A small helical binder has to make a patch of protein surface give up its water, and the patch here, on a bacterial J domain-containing protein, is chemically mixed: phenylalanine rings stand among serines and acidic side chains. The problem is to cover the greasy parts without leaving the polar groups buried and unpartnered.

The target sequence is: MTDPYKCLNISPFATSMEVEKARFLAIEKVEDDGYGPGNLKHREVTWSADLLKNRDNRAAYDKTVLSTSCNKVLGFEIVDIEKALLAELKVVLSVDSYLEIINEDVSEMDFSFCFFSVDEHFDSGRMIAGFLMLVRVFNSVDDNEIKPRILFKMADFFAKRLADKNWQKIFLKKIISSYPQSKEAQRSEDLV

The starting binder, 64 residues long, is: SKMSLKELKKEFRKAYKKYEELKAKAASEGGTPELEEEISETYEKLAELKLKIIEKIKELKKQQ

Here is the predicted structure of the unmutated complex.
Amino acid sequence: MTDPYKCLNISPFATSMEVEKARFLAIEKVEDDGYGPGNLKHREVTWSADLLKNRDNRAAYDKTVLSTSCNKVLGFEIVDIEKALLAELKVVLSVDSYLEIINEDVSEMDFSFCFFSVDEHFDSGRMIAGFLMLVRVFNSVDDNEIKPRILFKMADFFAKRLADKNWQKIFLKKIISSYPQSKEAQRSEDLV
Amino acid sequence: SKMSLKELKKEFRKAYKKYEELKAKAASEGGTPELEEEISETYEKLAELKLKIIEKIKELKKQQ
Repeated sequence: MTDPYKCLNISPFATSMEVEKARFLAIEKVEDDGYGPGNLKHREVTWSADLLKNRDNRAAYDKTVLSTSCNKVLGFEIVDIEKALLAELKVVLSVDSYLEIINEDVSEMDFSFCFFSVDEHFDSGRMIAGFLMLVRVFNSVDDNEIKPRILFKMADFFAKRLADKNWQKIFLKKIISSYPQSKEAQRSEDLV
Repeated sequence: SKMSLKELKKEFRKAYKKYEELKAKAASEGGTPELEEEISETYEKLAELKLKIIEKIKELKKQQ
């Protein structure tokens, strides 16, 4: 079965409204190709849209994709775990996303905007989008005070949303080793 | 629409800090209906400010 995002030709950032619009367009194309409602191609469009429109089902699917992608990079020497995971997700998802971070200044306000947007994604069941945004923000900043905050939010995501304490610890250990003087490093040592 | 982008960002940062503090309190002390309502209200304020910020950025980009 084709990945539902690829089936509908949408990004992991697509809202429920955008999923519905994509369903409509995909059904038109399938029917124009001569495939009626009983055909598997037609049913795959419907199944993909129904999956991505449901918050809990979408969250479960996104978590599965993330867990699978994480396991592919876990067993080897990982110098930049967040970059390796992003590269693996890009292979799975054809994302040319609108991940532009409003970059007028590198202030705490801009990161609060990004962190709230991440929370909105997670609360809407868009786990891949929220994580990709964290990765993009991490890669876009050059601030040693903000970077450990982003890594800690990634660790927290794995612990609380994915129930994956192994990946939580990987990110906590990266904070301790890379940002040993941060507040987050001290908190991370208490949790490992 | 009276607020500048700088003022909107400042209000957003203040509201987000409050939101984070409320969530931390709920996690450490346990949620109450009053605390949950305050978290929800702050969330809605953040969502509103986010839309205003996005629209303000669009307006400024079209001026130049």

The binder is two helices joined by a loop. From its first helix, Phe12 and Tyr16 lie against the target's helical stretch from Ser112 to Phe116, while the binder's Lys9 and Arg13 reach the segment just before it. Its second helix lays Tyr43, Leu46, Ala47, Lys50, Ile53 and Ile54 along the target's Phe116 and Phe113. All structures here, and all verdicts on whether a replacement strengthens, weakens or preserves binding, are computed rather than measured.

Applied to the working design, at this point the starting sequence, Y19K is predicted to disfavor binding strongly. The binder's Tyr19, on the first helix, only grazes the target's Asp119, yet the lysine mutant cannot be placed reliably on the target. So slight a contact does not explain so large a loss. Tyr19 stays.

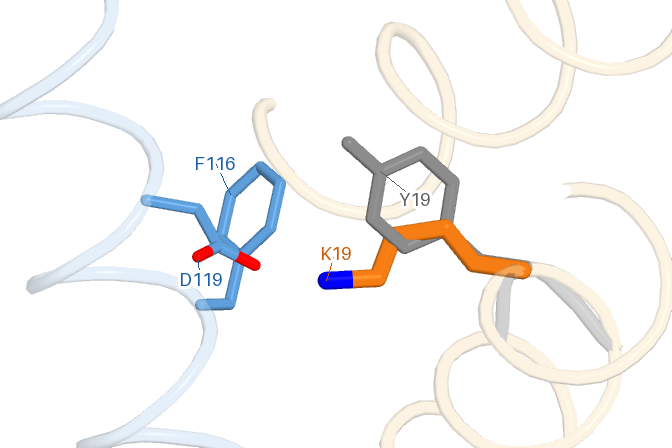
Y19K laid onto the earlier design's pose, with the old side chain in gray, the new one in orange and the target's Phe116 and Asp119 in blue. Each close-up shows one of several predicted models, with close polar atoms joined by dashes; the discussion ignores those that don't recur across predictions.

Consider L46N, which tends to leave predicted binding about where it was. The binder's Leu46, on the second helix, rests against the target's Phe116, and asparagine does the same, perhaps because it is similar in length and branching. Elsewhere, the salt bridge from binder Lys9 to target Glu104 disappears. With nothing gained, the replacement is not carried forward.

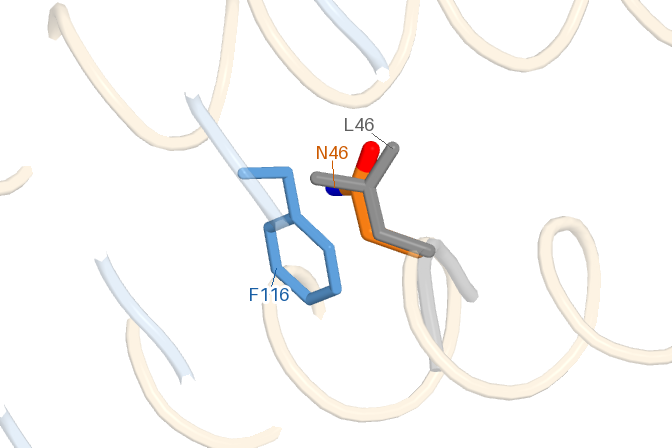
L46N beside the target's Phe116.

In silico, K9I should lower affinity for the target. On the binder's first helix, Lys9 pairs with the target's Glu104 and leans on its Met109, whereas isoleucine merely brushes target Glu108 and Asp110. A branched hydrocarbon is probably a poor match for such acidic surroundings, and the mutant is set aside.

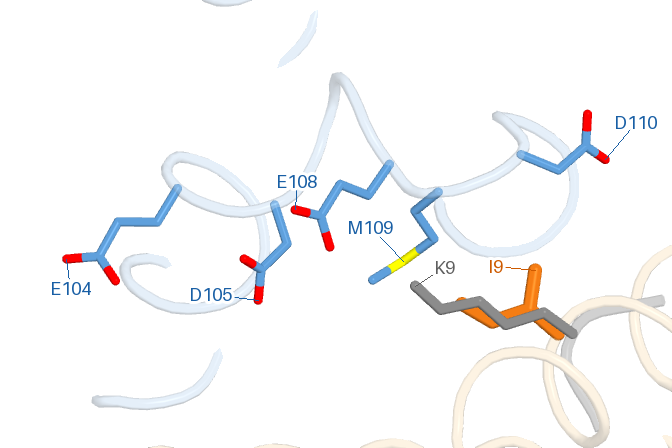
K9I with the target's Glu104, Asp105, Glu108, Met109 and Asp110.

Our calculations indicate that Y43E disfavors complex formation. The ring of Tyr43, on the binder's second helix, lies against the target's Phe116. Glutamate hardly reaches that residue, and the binder's Ala47 loses touch with it too. The likely cost is poorer cover for the phenylalanine, with an added negative charge near an already acidic surface. Tyrosine is retained.

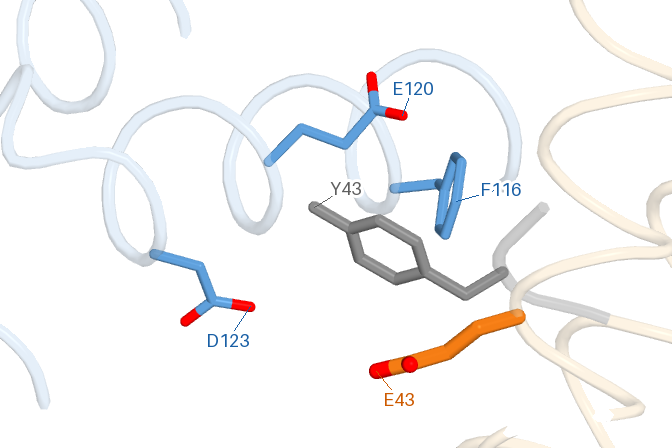
Y43E with the target's Phe116, Glu120 and Asp123.

Applied to the working design, Y16Q heavily disfavors binding in the model. The binder's Tyr16 spreads across the target's Ser112, Phe115 and Phe116, and with glutamine no dependable complex emerges. I infer that a slender amide cannot supply the broad face that the ring offers those phenylalanines. The working design is unchanged.

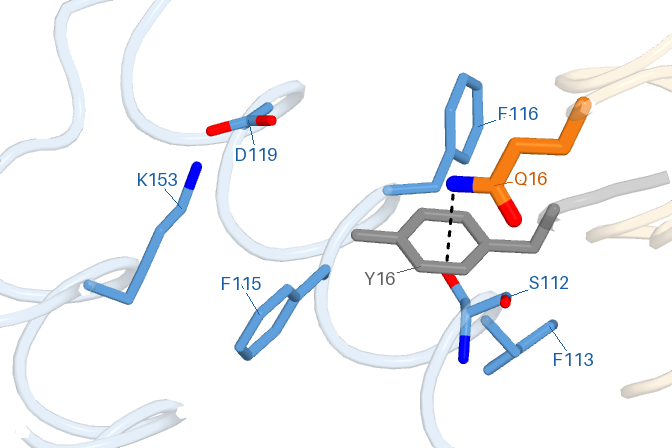
Y16Q among target residues including Ser112, Phe115, Phe116 and Asp119.

Consider E20A, which is expected to worsen binding. Neither glutamate nor alanine at this position on the binder's first helix keeps a steady contact with the target. The losses appear elsewhere: binder Lys9 parts from target Glu104, and binder Ala47 from target Phe116. The effect may be indirect, but the contacts do not establish how it arises. Glu20 is kept.

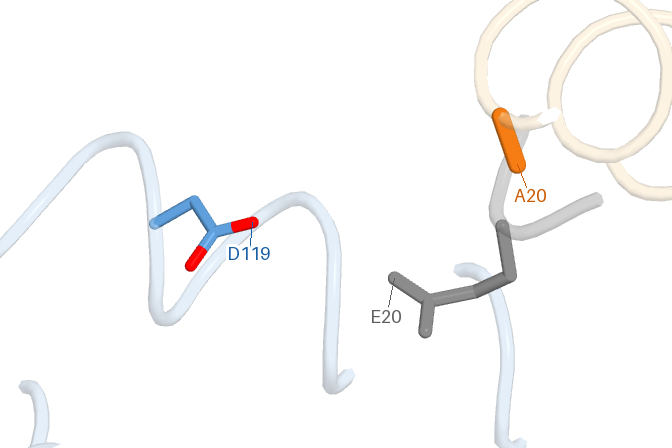
E20A near the target's Asp119.

In silico, T32S and L51K together should raise affinity. Position 32 is in the binder's loop and position 51 on its second helix, and neither engages the target consistently, before or after. However, the binder's Tyr16 gains a hydrogen bond to the target's Asp119, while binder Ala47 comes away from target Phe116. This suggests a small shift in how the helices sit, though neither replacement can be credited alone. The double mutant becomes the working design.

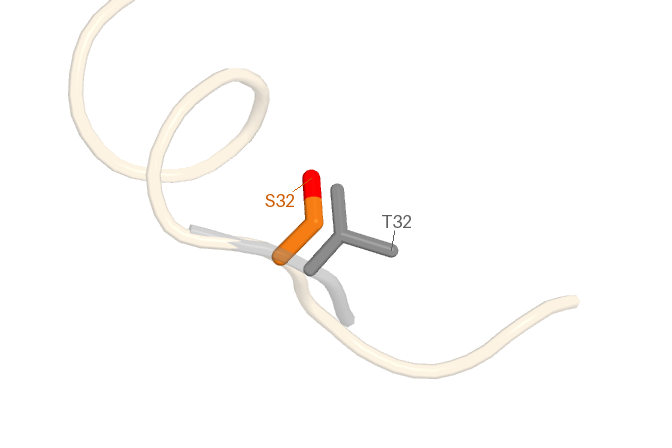
T32S, with no target residue close enough to be drawn.

Our calculations indicate that K61Y strongly disfavors complex formation. In the working design, Lys61, near the end of the binder's second helix, forms salt bridges with the target's Glu100 and Glu104. Tyrosine has no charge to offer them and finds no lasting contact of its own, which plausibly accounts for the loss. The lysine remains.

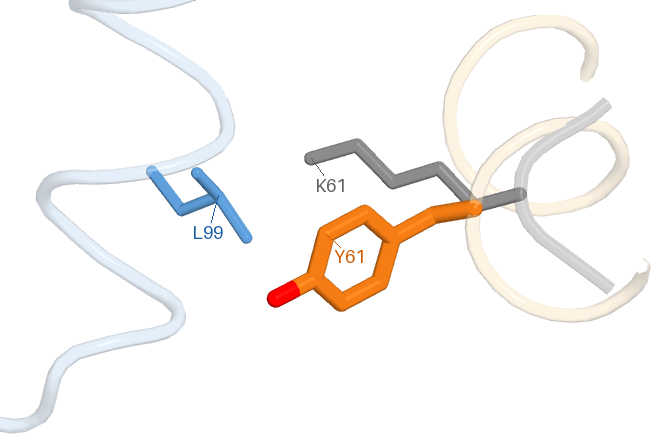
K61Y near the target's Leu99, with the old binder laid onto the new pose.

Applied together to the working design, Y43H and K61F are predicted to disfavor binding severely. The binder gives up both the tyrosine that lies on target Phe116 and the lysine that pairs with target Glu100 and Glu104, and the mutant has no convincing bound arrangement. Earlier replacements at each position were costly, so either could contribute here. Neither is adopted.

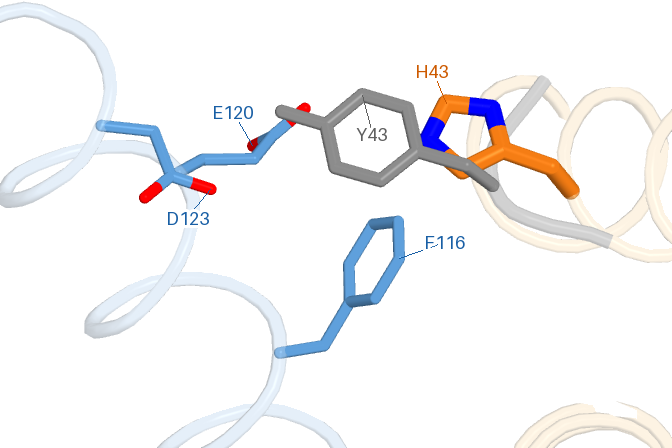
Y43H with the target's Phe116, Glu120 and Asp123.

Consider Y16R, which makes modelled binding much worse. The binder's Tyr16 now hydrogen-bonds to the target's Asp119 as well as covering its Ser112, Phe115 and Phe116. Arginine could in principle pair with the aspartate, but no reliable complex is found. A charge on a flexible chain seems to be no substitute for the ring, and the tyrosine stays.

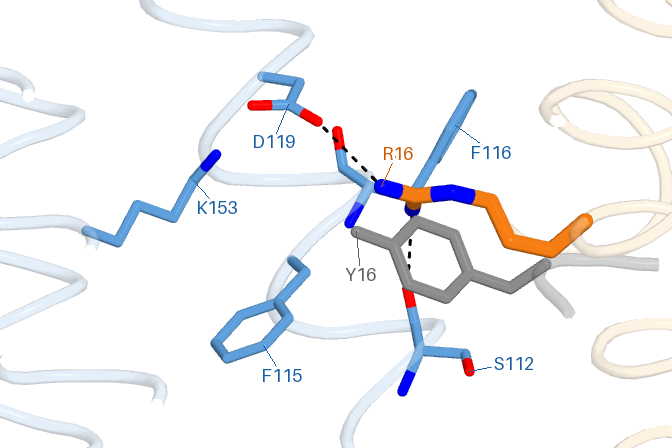
Y16R with the target's Ser112, Phe115, Phe116, Asp119 and Lys153.

In silico, F12Y should lower affinity sharply. Phe12, on the binder's first helix, nestles against the target's Ser112, Phe113 and Phe116, and adding just a hydroxyl leaves the binder's placement uncertain. Presumably there is either no room for the oxygen or no partner to replace the water it sheds. The mutant is dropped.

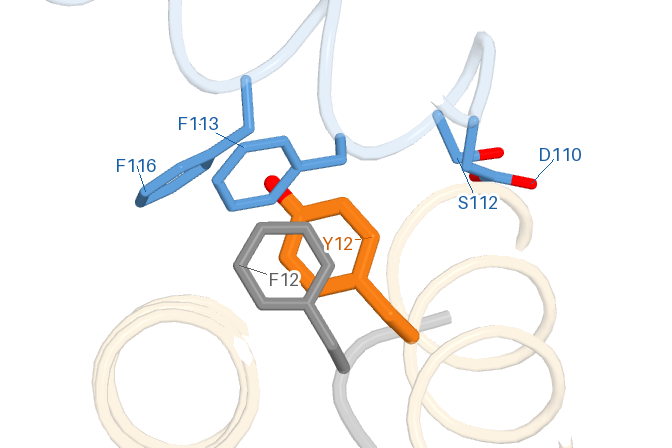
F12Y with the target's Asp110, Ser112, Phe113 and Phe116.

Our calculations indicate that L46Q greatly disfavors complex formation. Where the binder's Leu46 sat against target Phe116, glutamine yields no trustworthy structure to inspect. Polarity alone is an unlikely cause, since asparagine was tolerated. Glutamine's extra length may matter, although the two amides were tried in different working designs. Leucine is retained.

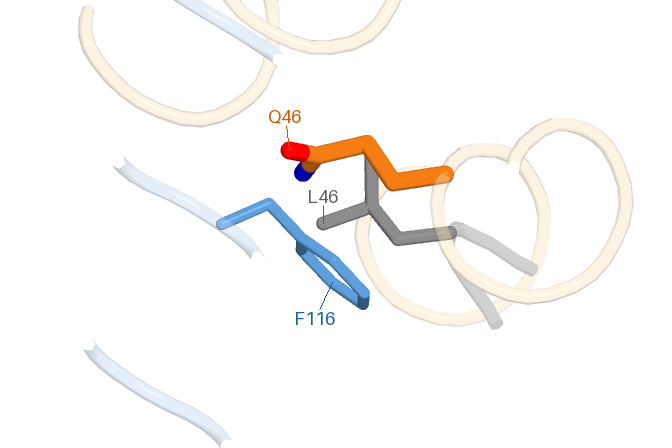
L46Q beside the target's Phe116.

Applied to the working design, Y16H is computed to disfavor binding by a wide margin. The binder's new histidine hydrogen-bonds to the target's Ser112 and lies against both that serine and Phe116. What it lacks is tyrosine's contact with target Phe115 and its hydrogen bond to target Asp119. Aromatic character is apparently not enough without the reach, so Tyr16 stays.

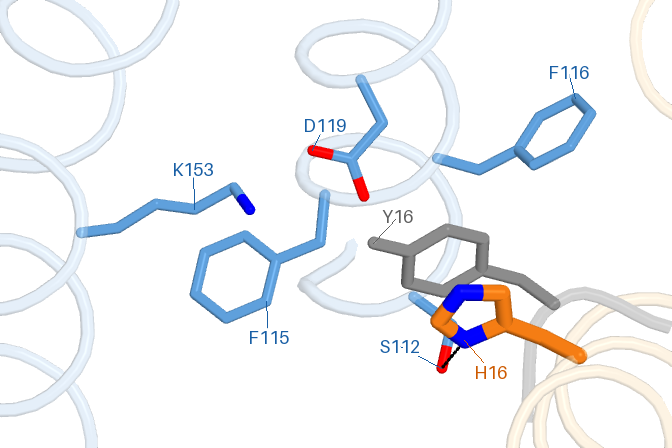
Y16H with the target's Ser112, Phe115, Phe116 and Asp119.

Consider F12V with K50I, a pair expected to worsen binding greatly. The mutant settles into no clear position on the target. Valine offers much less surface than the binder's Phe12. Lys50, on the binder's second helix, had run its hydrocarbon stem over the target's Phe113 and Phe116 while its amine hydrogen-bonded to target Ser117 and paired with target Glu120, polar work that isoleucine cannot do. The two effects cannot be separated, and both replacements are discarded.

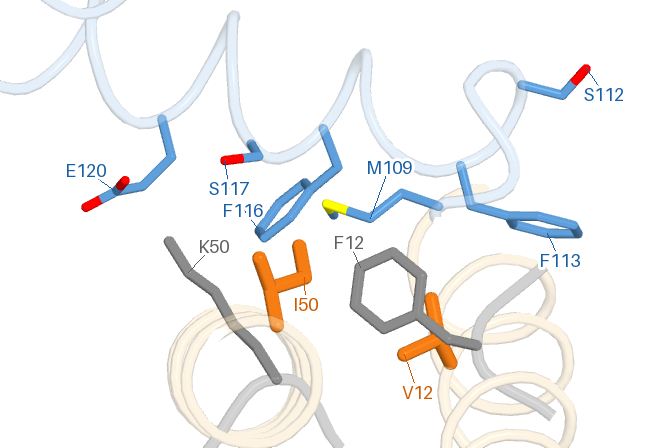
F12V and K50I with the target's Ser112, Phe113, Phe116, Ser117 and Glu120.

In silico, I54K should reduce affinity. Ile54, on the binder's second helix, rests on the target's Phe113. Lysine keeps that contact and adds a salt bridge to target Asp105, and binder Lys9 gains a hydrogen bond to the backbone of target Glu108. These gains do not explain the outcome; perhaps they fail to repay the cost of partly burying a charge beside the ring. Isoleucine is kept.

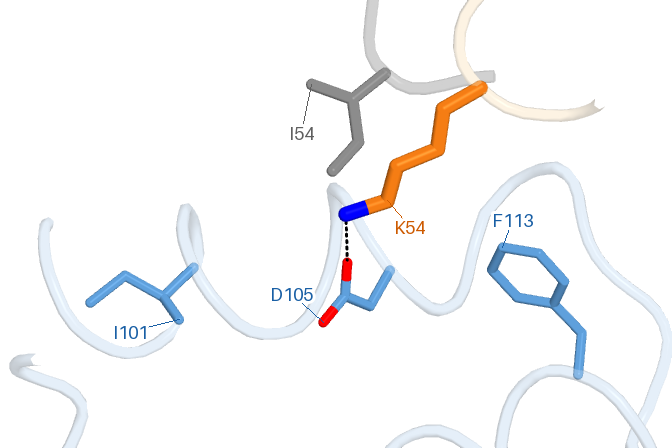
I54K with the target's Ile101, Asp105 and Phe113.

Our calculations indicate that Y16L combined with I54Y strongly disfavors complex formation. Leucine at binder position 16 has neither the ring that met the target's phenylalanines nor the hydroxyl for its Asp119, and tyrosine at binder position 54 may crowd target Phe113. With no credible model of the complex, I cannot divide the blame. The working design stands.

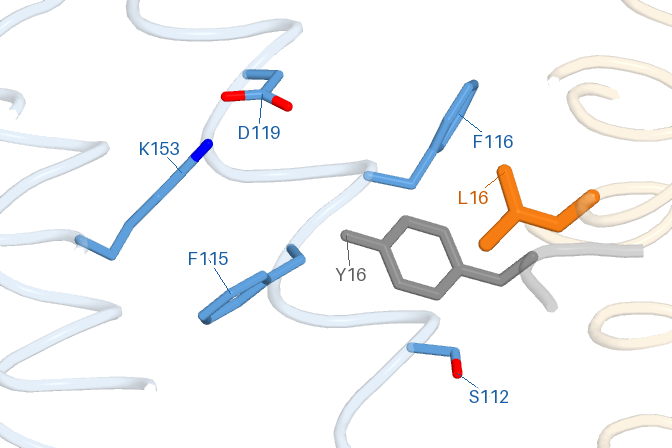
Y16L with the target's Ser112, Phe115, Phe116 and Asp119.

Applied to the working design, F12M is predicted to favor binding. The binder's Met12 meets the same target residues as the phenylalanine did, Ser112, Phe113 and Phe116, and binder Ala47 regains its contact with target Phe116. Methionine is nonpolar but flexible, so it may mold itself to a space that suits a rigid ring less well, which would also fit the result with tyrosine. This replacement is carried forward.

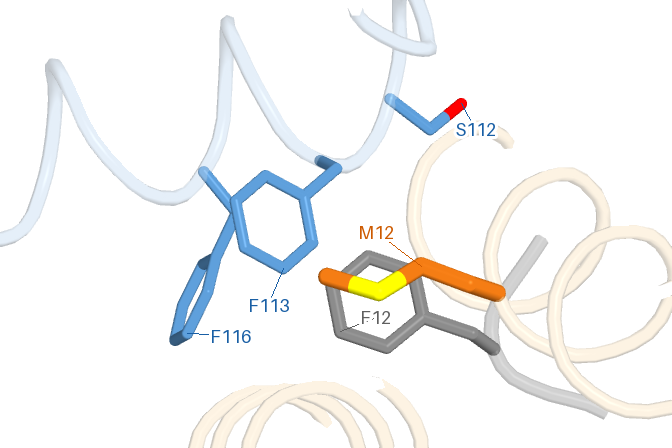
F12M with the target's Ser112, Phe113 and Phe116.

Consider K9Q, which tends to improve computed binding. In the working design the binder's Lys9 lies against Asp110, in a target loop, without forming a salt bridge, and glutamine keeps that same contact. The contacts therefore do not explain the gain. Given the earlier loss with isoleucine, albeit in another background, the position may prefer an unbranched polar stem without needing a charge. Glutamine is adopted.

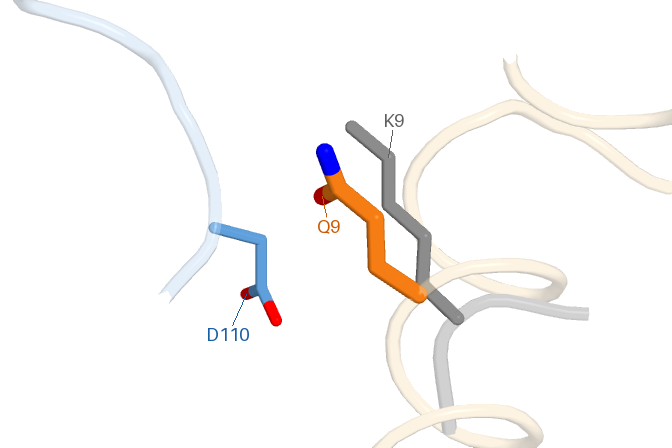
K9Q beside the target's Asp110.

The best design overall thus carries K9Q, F12M, T32S and L51K. It is predicted to bind far better than the starting design, and its interface is modelled with confidence.

Its sequence is: SKMSLKELQKEMRKAYKKYEELKAKAASEGGSPELEEEISETYEKLAELKKKIIEKIKELKKQQ

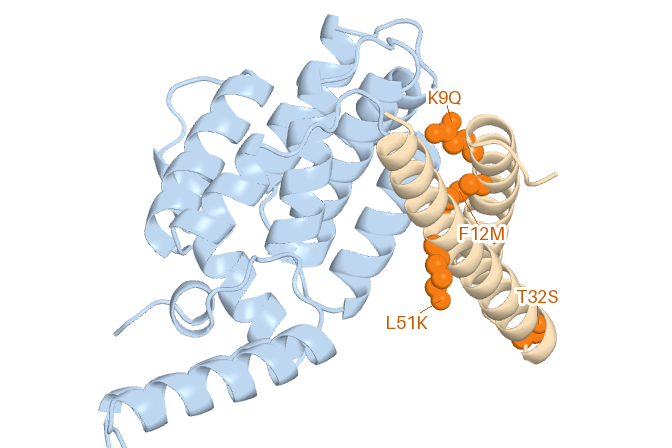
The whole final complex, with the target in pale blue, the binder in pale orange and the side chains that differ from the start as orange spheres.

What the predictions favor against this target is close, largely nonpolar cover for its Phe113 and Phe116. On the binder's first helix, that means methionine at position 12, ahead of phenylalanine and far ahead of tyrosine. At position 16 it means tyrosine, whose ring spans the target's Ser112, Phe115 and Phe116 and whose hydroxyl can reach its Asp119. On the binder's second helix, Tyr43, Leu46 and Ala47 surround target Phe116, while binder Ile53 and Ile54 cover target Phe113. The binder's Lys50 joins both rings to the target's Ser117 and Glu120, though it was never replaced on its own.

Around that core, the predictions favor polar binder residues: glutamine at 9, glutamate at 20 and lysine at 61. In the final model binder Glu20 pairs with target Arg149, and the untested binder Arg13 with target Asp110, although the earlier salt bridges of binder Lys61 no longer appear. The calculations argue against glutamine, arginine or histidine at binder position 16, glutamate at 43, glutamine at 46, lysine at 54, isoleucine at 9, alanine at 20 and an aromatic ring at 61. Broadly, they discourage adding charge beside the target's rings and stripping polarity from the rim.